Sequence Edits to a Nanobody Facing the PH Domain of Zebrafish PLEKHJ1

The target is the PH domain of pleckstrin homology domain-containing family J member 1 from Danio rerio.

Target sequence: PTQRAAELGMRGPKKGDVVKKRFVKLIVNFLFYFRTDEDEPIGALLLEQCRVEREDLQVFSIVFLDEAERKYLFECDSQEQCAEWIDAIIKASY

Starting nanobody, the first baseline, numbered sequentially along the chain: QVQLVESGGGLVRTGGSLRLSCAASGSLSDFYSFKWYRQAPGLQREWIATISYKGTVYYASSVEGRFTGSRENEETVYLYLNNLEPEDTAVYYCEVKDLFSNQRYWGQGTQVTVSS

The predicted pose of the binder on its target:
Amino acid sequence: PTQRAAELGMRGPKKGDVVKKRFVKLIVNFLFYFRTDEDEPIGALLLEQCRVEREDLQVFSIVFLDEAERKYLFECDSQEQCAEWIDAIIKASY
Amino acid sequence: QVQLVESGGGLVRTGGSLRLSCAASGSLSDFYSFKWYRQAPGLQREWIATISYKGTVYYASSVEGRFTGSRENEETVYLYLNNLEPEDTAVYYCEVKDLFSNQRYWGQGTQVTVSS
Repeated sequence: PTQRAAELGMRGPKKGDVVKKRFVKLIVNFLFYFRTDEDEPIGALLLEQCRVEREDLQVFSIVFLDEAERKYLFECDSQEQCAEWIDAIIKASY
Repeated sequence: QVQLVESGGGLVRTGGSLRLSCAASGSLSDFYSFKWYRQAPGLQREWIATISYKGTVYYASSVEGRFTGSRENEETVYLYLNNLEPEDTAVYYCEVKDLFSNQRYWGQGTQVTVSS
């Protein structure tokens, strides 16, 4: 079952990537992301060997501890939502 | 390299208003936030406002209701200082943090002096 879902700003890990609005769903230990109003995911992040950090009041990151150290950024609509997402992802990554 | 320029400071009487600006230039990612700080002589630097990437503004309790932050565009933010009092006298600094690189940049500050 879906543990959490919201529209967030999301930026991928490549230097040229930019923030885009995505519908993001946390399901078990996967974070799926979608274009708005689409059923097909753009992709998924497996929440293993990663760390979650608060980057700003409404921004968190997920950094994967592989050799590329891929960093994804997410912007929430409030400090509270940001804290809730961070907590949920940490719990899901156990 | 990122450069920050604060401006808009000056001398104003108690009860007056000023608009400070902070303009960033150089190589930032598309994902960064701004903060305003101030430092009066002999005191520690005080955080006063954060302007998030989306333009949401958070304030320290000491200035809430009197100061208003806004984001003009991706590179420029303002801080409107209203109902100024002598204790607001300080050098005002902005800081930008590139949230992708975690680099922090700040300028030399702009002096605000409030006379009675």

All structures and binding effects described here are computed predictions, not laboratory findings.

1. The first variant changes phenylalanine 100 to tryptophan, in CDR3. The edit is predicted to be tolerated, with affinity about level, and the baseline stays as it is. Phe100 packs on Arg11, Pro13 and Leu73 of the target, and its backbone hydrogen-bonds to target Lys71. Trp100 keeps that backbone bond and the contacts with Arg11 and Leu73, but trades Pro13 for Lys15. One large aromatic side chain probably substitutes for another here.

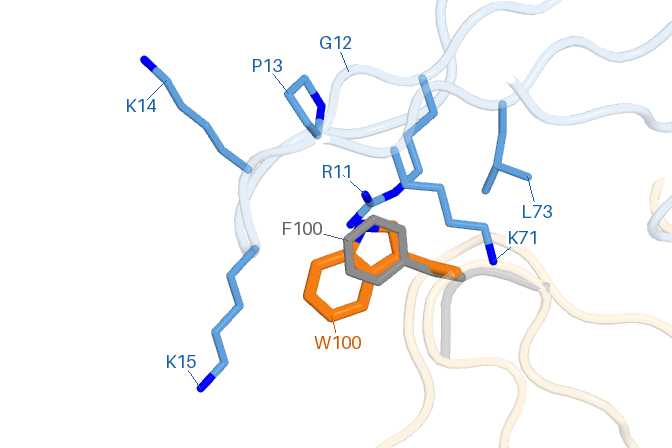
Phenylalanine 100 to tryptophan, with the old side chain in gray, the new one in orange and target residues, including Arg11, Lys71 and Leu73, in blue. Throughout, dashed lines are the polar contacts of just the one model drawn; a bond that most other predictions lack is treated as absent in the text.

2. This variant makes three edits: aspartate 30 to tyrosine and phenylalanine 31 to arginine in CDR1, and leucine 99 to serine in CDR3. Together they are expected to reduce affinity, and the baseline is kept. In the baseline, Asp30 forms a salt bridge with target Arg11, Phe31 packs on Arg11, Val19, Val59, Leu73 and Glu75, and Leu99 packs on Asp56 and Val59. The model gives no reliable pose for the variant, so its new contacts are unknown. Placing Arg31 near target Arg11 may add charge repulsion, but the three effects cannot be separated.

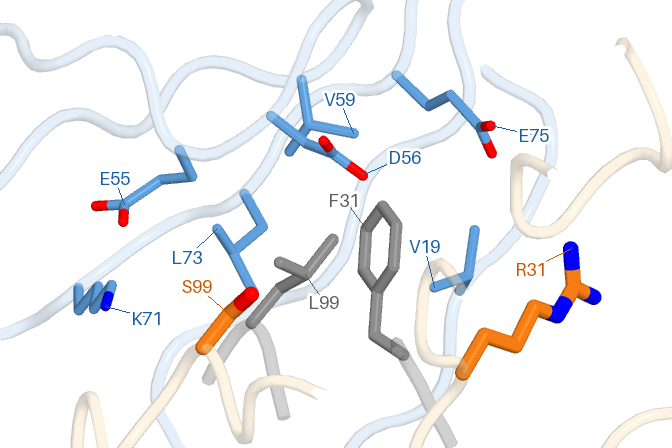
Phenylalanine 31 to arginine and leucine 99 to serine, laid onto the earlier design's pose, near target Val59, Leu73 and Glu75.

3. Here lysine 54, in CDR2, becomes methionine. Predicted affinity barely moves, so the baseline does not change. Lys54 forms a salt bridge with target Asp77 and packs on Glu75, to which its backbone also hydrogen-bonds. Met54 loses the salt bridge, keeps both contacts with Glu75 and adds packing on Lys21. Elsewhere, Lys35 gains a salt bridge with Asp56 while Phe31 and Tyr53 lose packing on Glu75. Methionine's long, apolar chain may offset the lost charge pairing.

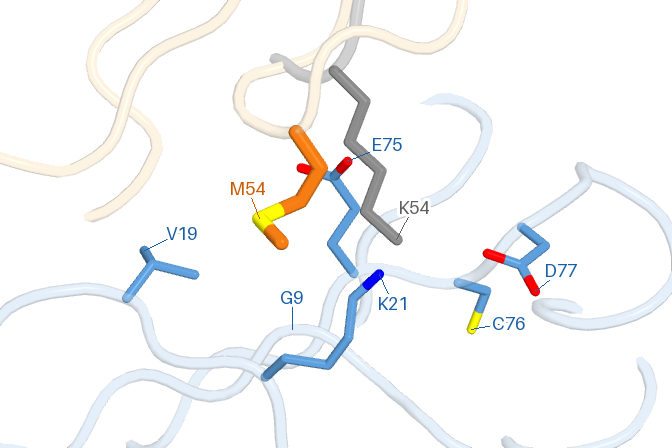
Lysine 54 to methionine, near target Lys21, Glu75 and Asp77.

4. Aspartate 30, in CDR1, is edited to phenylalanine. The edit is predicted to be damaging, and the variant is set aside. Asp30 pairs with target Arg11 through a salt bridge, packs on Val18, and uses its side chain to hydrogen-bond to the backbone of Val19. No trustworthy pose emerges for Phe30. The likely cost is the negative charge facing Arg11, which an apolar ring cannot replace.

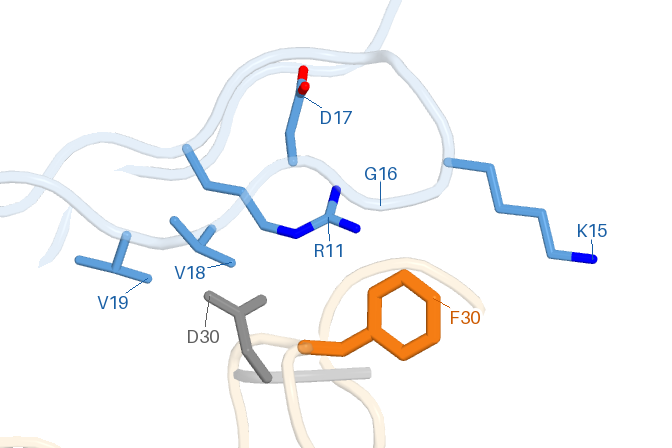
Aspartate 30 to phenylalanine, near target Arg11, Val18 and Val19.

5. Phenylalanine 100 is edited again, this time to glycine. Predicted affinity falls, and the baseline remains in place. Phe100 covers target Arg11, Pro13 and Leu73, while its backbone bonds to Lys71. The model does not settle on a pose for the glycine variant. Since glycine has no side chain, the packing on those three residues probably cannot be made.

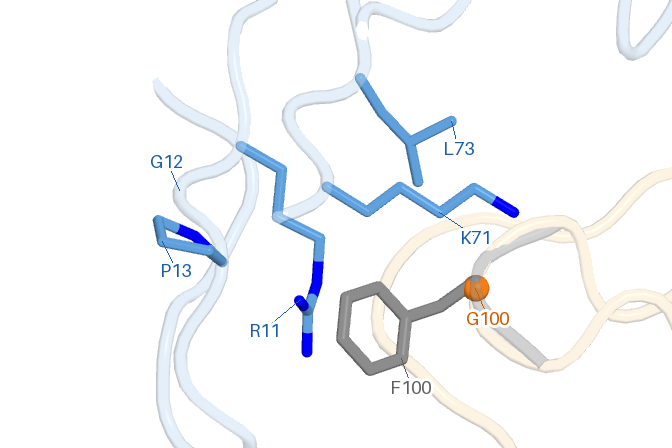
Phenylalanine 100 to glycine, laid onto the earlier design's pose, near target Arg11, Pro13 and Leu73.

6. The next variant changes phenylalanine 31, in CDR1, to tyrosine. This edit is expected to reduce affinity and is not carried forward. Phe31 packs on five target residues: Arg11, Val19, Val59, Leu73 and Glu75. The pose with Tyr31 is not reliable enough to read its contacts. The two side chains differ only by a hydroxyl group, so a plausible reading is that this polar group is poorly accommodated among apolar neighbors such as Val59 and Leu73.

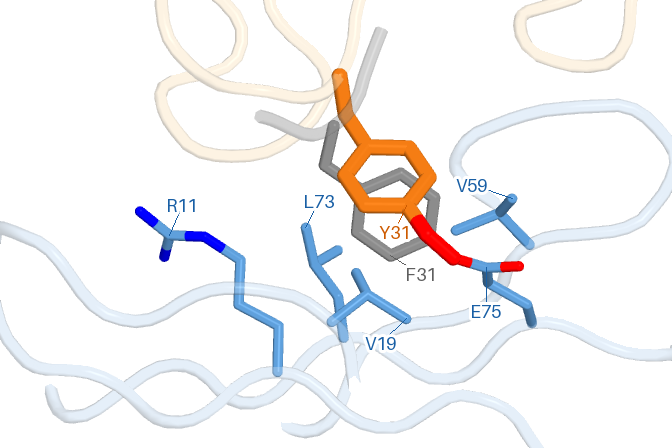
Phenylalanine 31 to tyrosine, near target Arg11, Val19, Val59, Leu73 and Glu75.

7. In CDR2, serine 52 becomes threonine. The edit is predicted to be strongly advantageous, and this variant becomes the new baseline. Ser52 makes only marginal contact with target Gln58 and Glu75, whereas Thr52 packs on Gln58. Elsewhere, Leu99 loses its packing on Val59. Threonine's extra methyl group may account for the added packing, but one such contact does not explain so large a predicted gain.

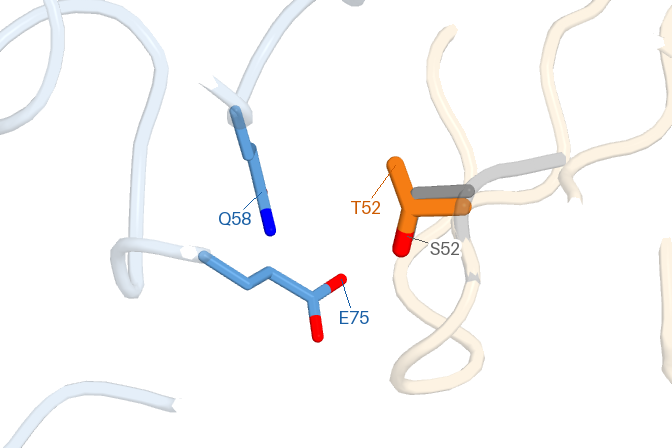
Serine 52 to threonine, near target Gln58 and Glu75.

8. Threonine 50, also in CDR2, is changed to leucine. Affinity is predicted to stay about the same, and the baseline is retained. Thr50 packs on target Leu57; Leu50 does too, and also reaches Asp56. The larger apolar side chain gains a neighbor, but an acidic one, which may be why the extra contact brings little benefit.

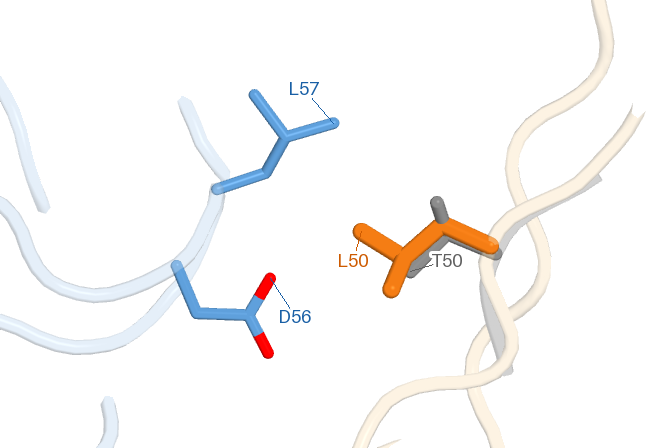
Threonine 50 to leucine, near target Asp56 and Leu57.

9. Leucine 99, in CDR3, is edited to tyrosine. Predicted affinity rises, and the variant is adopted as the baseline. Leu99 packs on target Glu55 and Asp56, and its backbone hydrogen-bonds to Lys71. Tyr99 keeps all of this, adds packing on Val59 and Leu73, and forms a hydrogen bond with Asp56. There are losses elsewhere: Thr52 no longer packs on Gln58, and Phe100 gives up Leu73 and its backbone bond to Lys71. Tyrosine probably suits this spot because it combines an aromatic ring with a polar group.

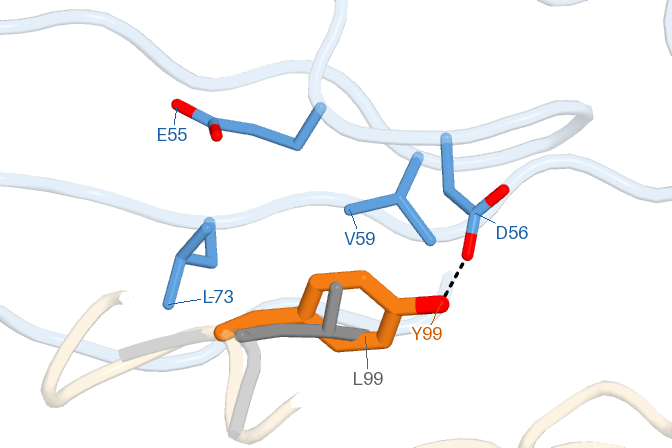
Leucine 99 to tyrosine, near target Glu55, Asp56, Val59 and Leu73.

10. Three edits come together: serine 29 to proline in CDR1, lysine 54 to methionine in CDR2, and phenylalanine 100 to tryptophan in CDR3. The combination is predicted to be advantageous and becomes the baseline. Ser29 touches target Arg11 only marginally, and Pro29 makes no steady contact. Met54 again exchanges the salt bridge with Asp77 for packing on Lys21. Trp100 packs on Arg11, Pro13 and Lys71 and has a backbone bond to Lys71, where Phe100 had packed on Arg11, Lys14 and Lys15. Meanwhile, Asp30 loses its contacts with Val18 and Val19, and Ser33 its hydrogen bond to Asp56. The methionine and tryptophan edits each changed little alone in the starting design, and proline was not tested alone, so the source of the gain is unresolved.

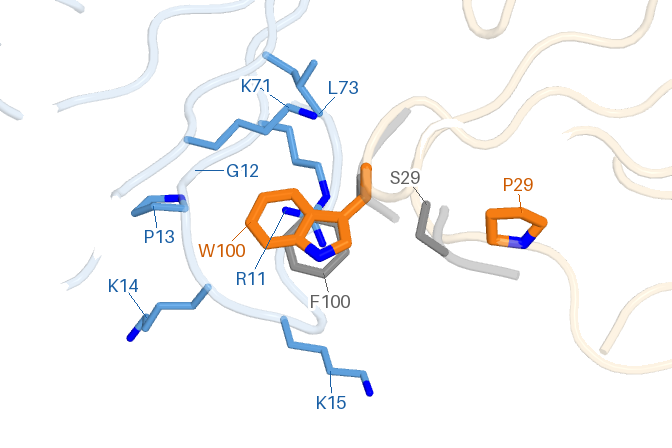
Phenylalanine 100 to tryptophan and serine 29 to proline, near target Arg11, Pro13 and Lys71.

11. This variant combines phenylalanine 31 to isoleucine, methionine 54 back to lysine, and tyrosine 58 to isoleucine. Predicted affinity falls sharply, and the baseline stands. Before the edits, Phe31 packs on its five target residues, Met54 on Lys21 and Glu75, and Tyr58, in CDR2, on Leu57 and Gln58. None of the three new side chains can be placed with confidence. Two aromatic rings are lost at once, which may matter, but the edits' separate shares are unknown.

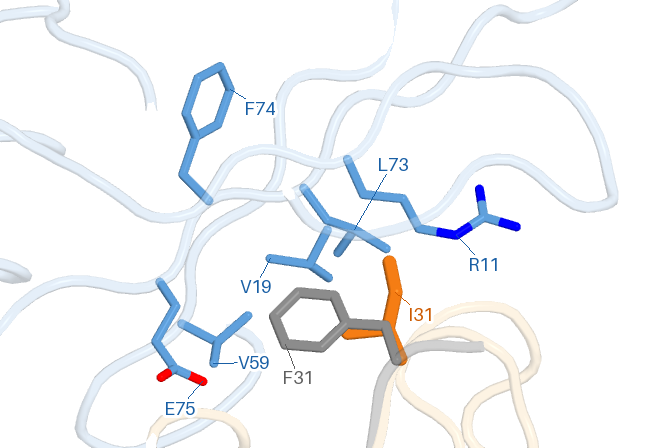
Phenylalanine 31 to isoleucine, laid onto the earlier design's pose, near target Val19, Val59, Leu73 and Glu75.

12. Lysine 35, at the end of CDR1, is changed to tyrosine. The edit is predicted to be damaging, so the baseline is left alone. Lys35 forms a salt bridge with target Asp56. Tyr35 still meets Asp56, through a hydrogen bond and packing, but it carries no positive charge. That missing charge is the likeliest reason for the loss.

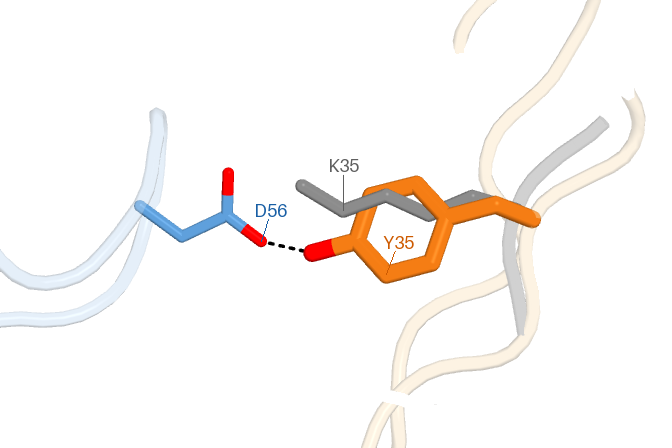
Lysine 35 to tyrosine, near target Asp56.

13. Three edits are made: threonine 52 to alanine and tyrosine 58 to phenylalanine in CDR2, and tryptophan 100 to isoleucine in CDR3. Together they are expected to enhance affinity, and the variant becomes the baseline. Ala52 still packs on target Gln58. Phe58 gives up Leu57 but keeps Gln58 and reaches Asp77, Ser78 and Gln79. Ile100 retains only Arg11. Elsewhere, Asp30 loses its salt bridge with Arg11, and Tyr99 loses its packing on Glu55 and its backbone bond to Lys71. The wider reach of Phe58 may compensate for these losses, though no single edit can be credited.

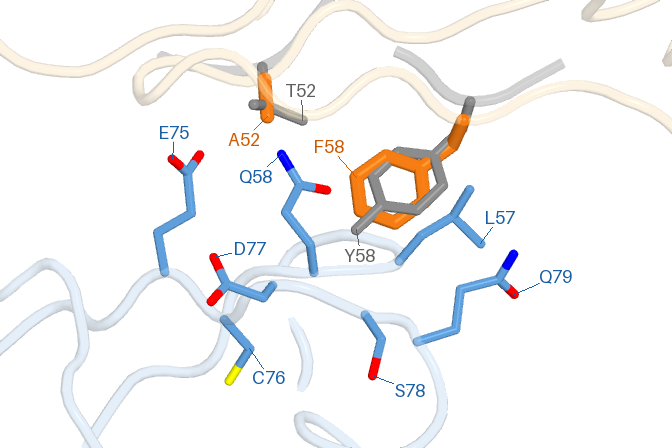
Tyrosine 58 to phenylalanine and threonine 52 to alanine, near target Gln58, Asp77, Ser78 and Gln79.

14. The edits here are lysine 35 to asparagine, methionine 54 to glutamate, and isoleucine 100 to aspartate. Affinity is predicted to drop severely, and the variant is dropped. The binder also settles in a different pose. Asn35 has no steady target contact, where Lys35 paired with Asp56. Glu54 lies against target Phe30 instead of Gly9, Val19, Lys21 and Glu75, and Asp100 has left Arg11 and only grazes Arg70. Exchanging a positive and two apolar side chains for a neutral and two acidic ones probably disfavors the original pose, but the individual effects are not isolated.

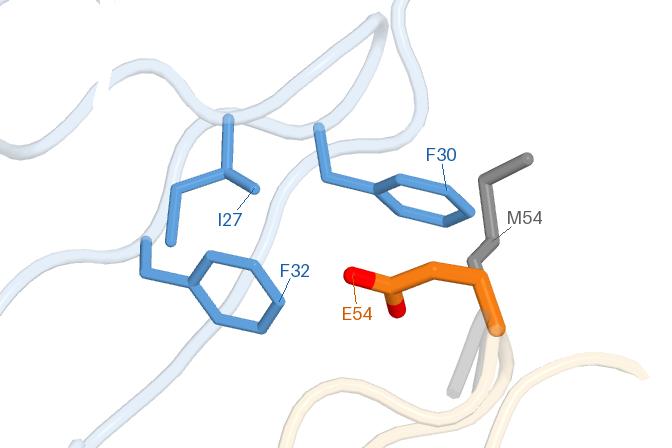
Methionine 54 to glutamate, with the old binder laid onto the new pose, near target Ile27, Phe30 and Phe32.

15. Aspartate 30 and phenylalanine 31 both become valine in CDR1, and tyrosine 53 becomes leucine in CDR2. The set is expected to reduce affinity, leaving the baseline as before. Asp30 now has only marginal target contacts, and Val30 packs on target Val18. Val31 keeps Arg11, Val19 and Leu73 but loses Val59 and Glu75. Leu53 preserves the packing on Val19 and the backbone bond to Glu75. The smaller side chain at 31 is a plausible cause, though the edits were not tested apart.

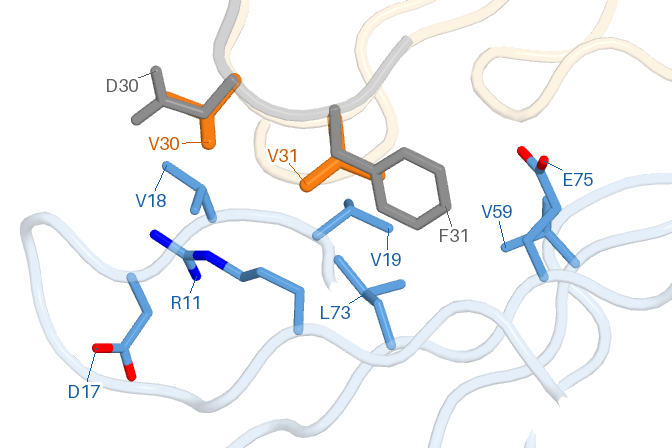
Phenylalanine 31 to valine and aspartate 30 to valine, near target Val18, Val19, Val59 and Glu75.

16. Tyrosine 99 is returned to leucine. The edit is predicted to be highly damaging and is rejected. Tyr99 hydrogen-bonds to target Asp56 and Gln58 and packs on Asp56, Val59 and Leu73. Leu99 keeps only the packing on Asp56, although Asn102 gains a hydrogen bond to Glu55. Leucine has neither a polar group for the hydrogen bonds nor an aromatic ring, which probably explains the fall.

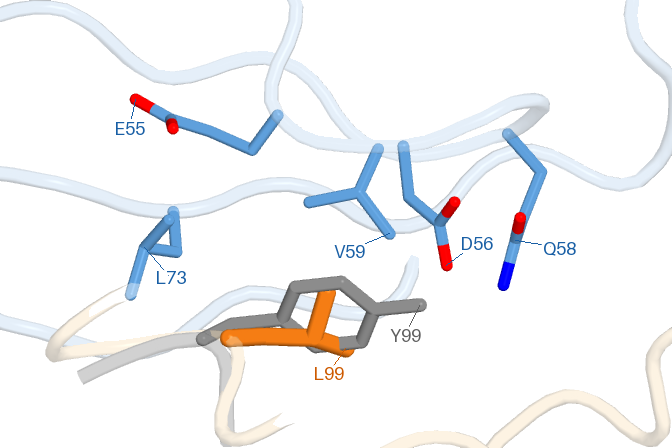
Tyrosine 99 to leucine, near target Asp56, Gln58, Val59 and Leu73.

17. Tyrosine 53, in CDR2, is edited to phenylalanine. Predicted affinity is essentially unchanged, and the baseline is not replaced. Both residues pack on target Val19, and both hydrogen-bond to Glu75 through the backbone. The tyrosine hydroxyl therefore appears to contribute little here.

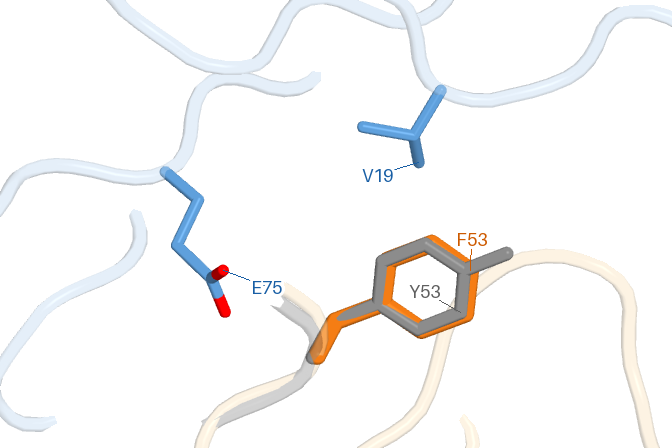
Tyrosine 53 to phenylalanine, near target Val19 and Glu75.

The overall best is the variant from paragraph 13, whose predicted affinity is far above that of the starting nanobody. It differs by proline 29, alanine 52, methionine 54, phenylalanine 58, tyrosine 99 and isoleucine 100.

Final sequence: QVQLVESGGGLVRTGGSLRLSCAASGSLPDFYSFKWYRQAPGLQREWIATIAYMGTVFYASSVEGRFTGSRENEETVYLYLNNLEPEDTAVYYCEVKDYISNQRYWGQGTQVTVSS

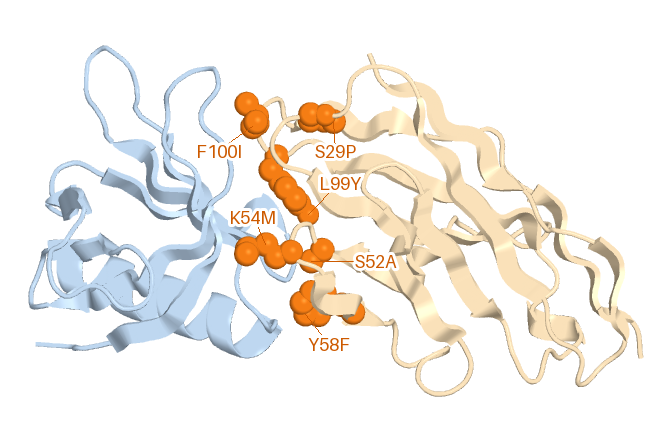
The whole final complex, with the target in pale blue, the binder in pale orange and the side chains that differ from the start as orange spheres.

What this target wants from a binder, as far as the predictions show, begins with two aromatic positions. They favor phenylalanine at 31, against Val19, Val59 and Leu73: tyrosine alone was worse, and arginine, isoleucine and valine each appeared in weaker combinations. At 99 they favor tyrosine, which meets Asp56, Gln58, Val59 and Leu73; leucine was poorer in both direct comparisons.

Charge matters at 35, where lysine pairs with Asp56 and neutral tyrosine was worse. Aspartate at 30 beat phenylalanine in the starting design, but its contacts are weak in the final one, so its present value is uncertain.

Position 100 favors an apolar side chain near Arg11. Phenylalanine and tryptophan were about equal, isoleucine came in with a successful combination, and glycine was worse. At 54, methionine matches lysine or may improve on it. Acidic residues at 54 and 100 are best avoided, though they were tested only together.

Small residues suit 52, where threonine clearly beat serine; alanine arrived alongside other edits. Phenylalanine at 58 is promising on the same terms. Positions 50 and 53 tolerate the single changes tried, leucine and phenylalanine respectively, and offer little predicted gain.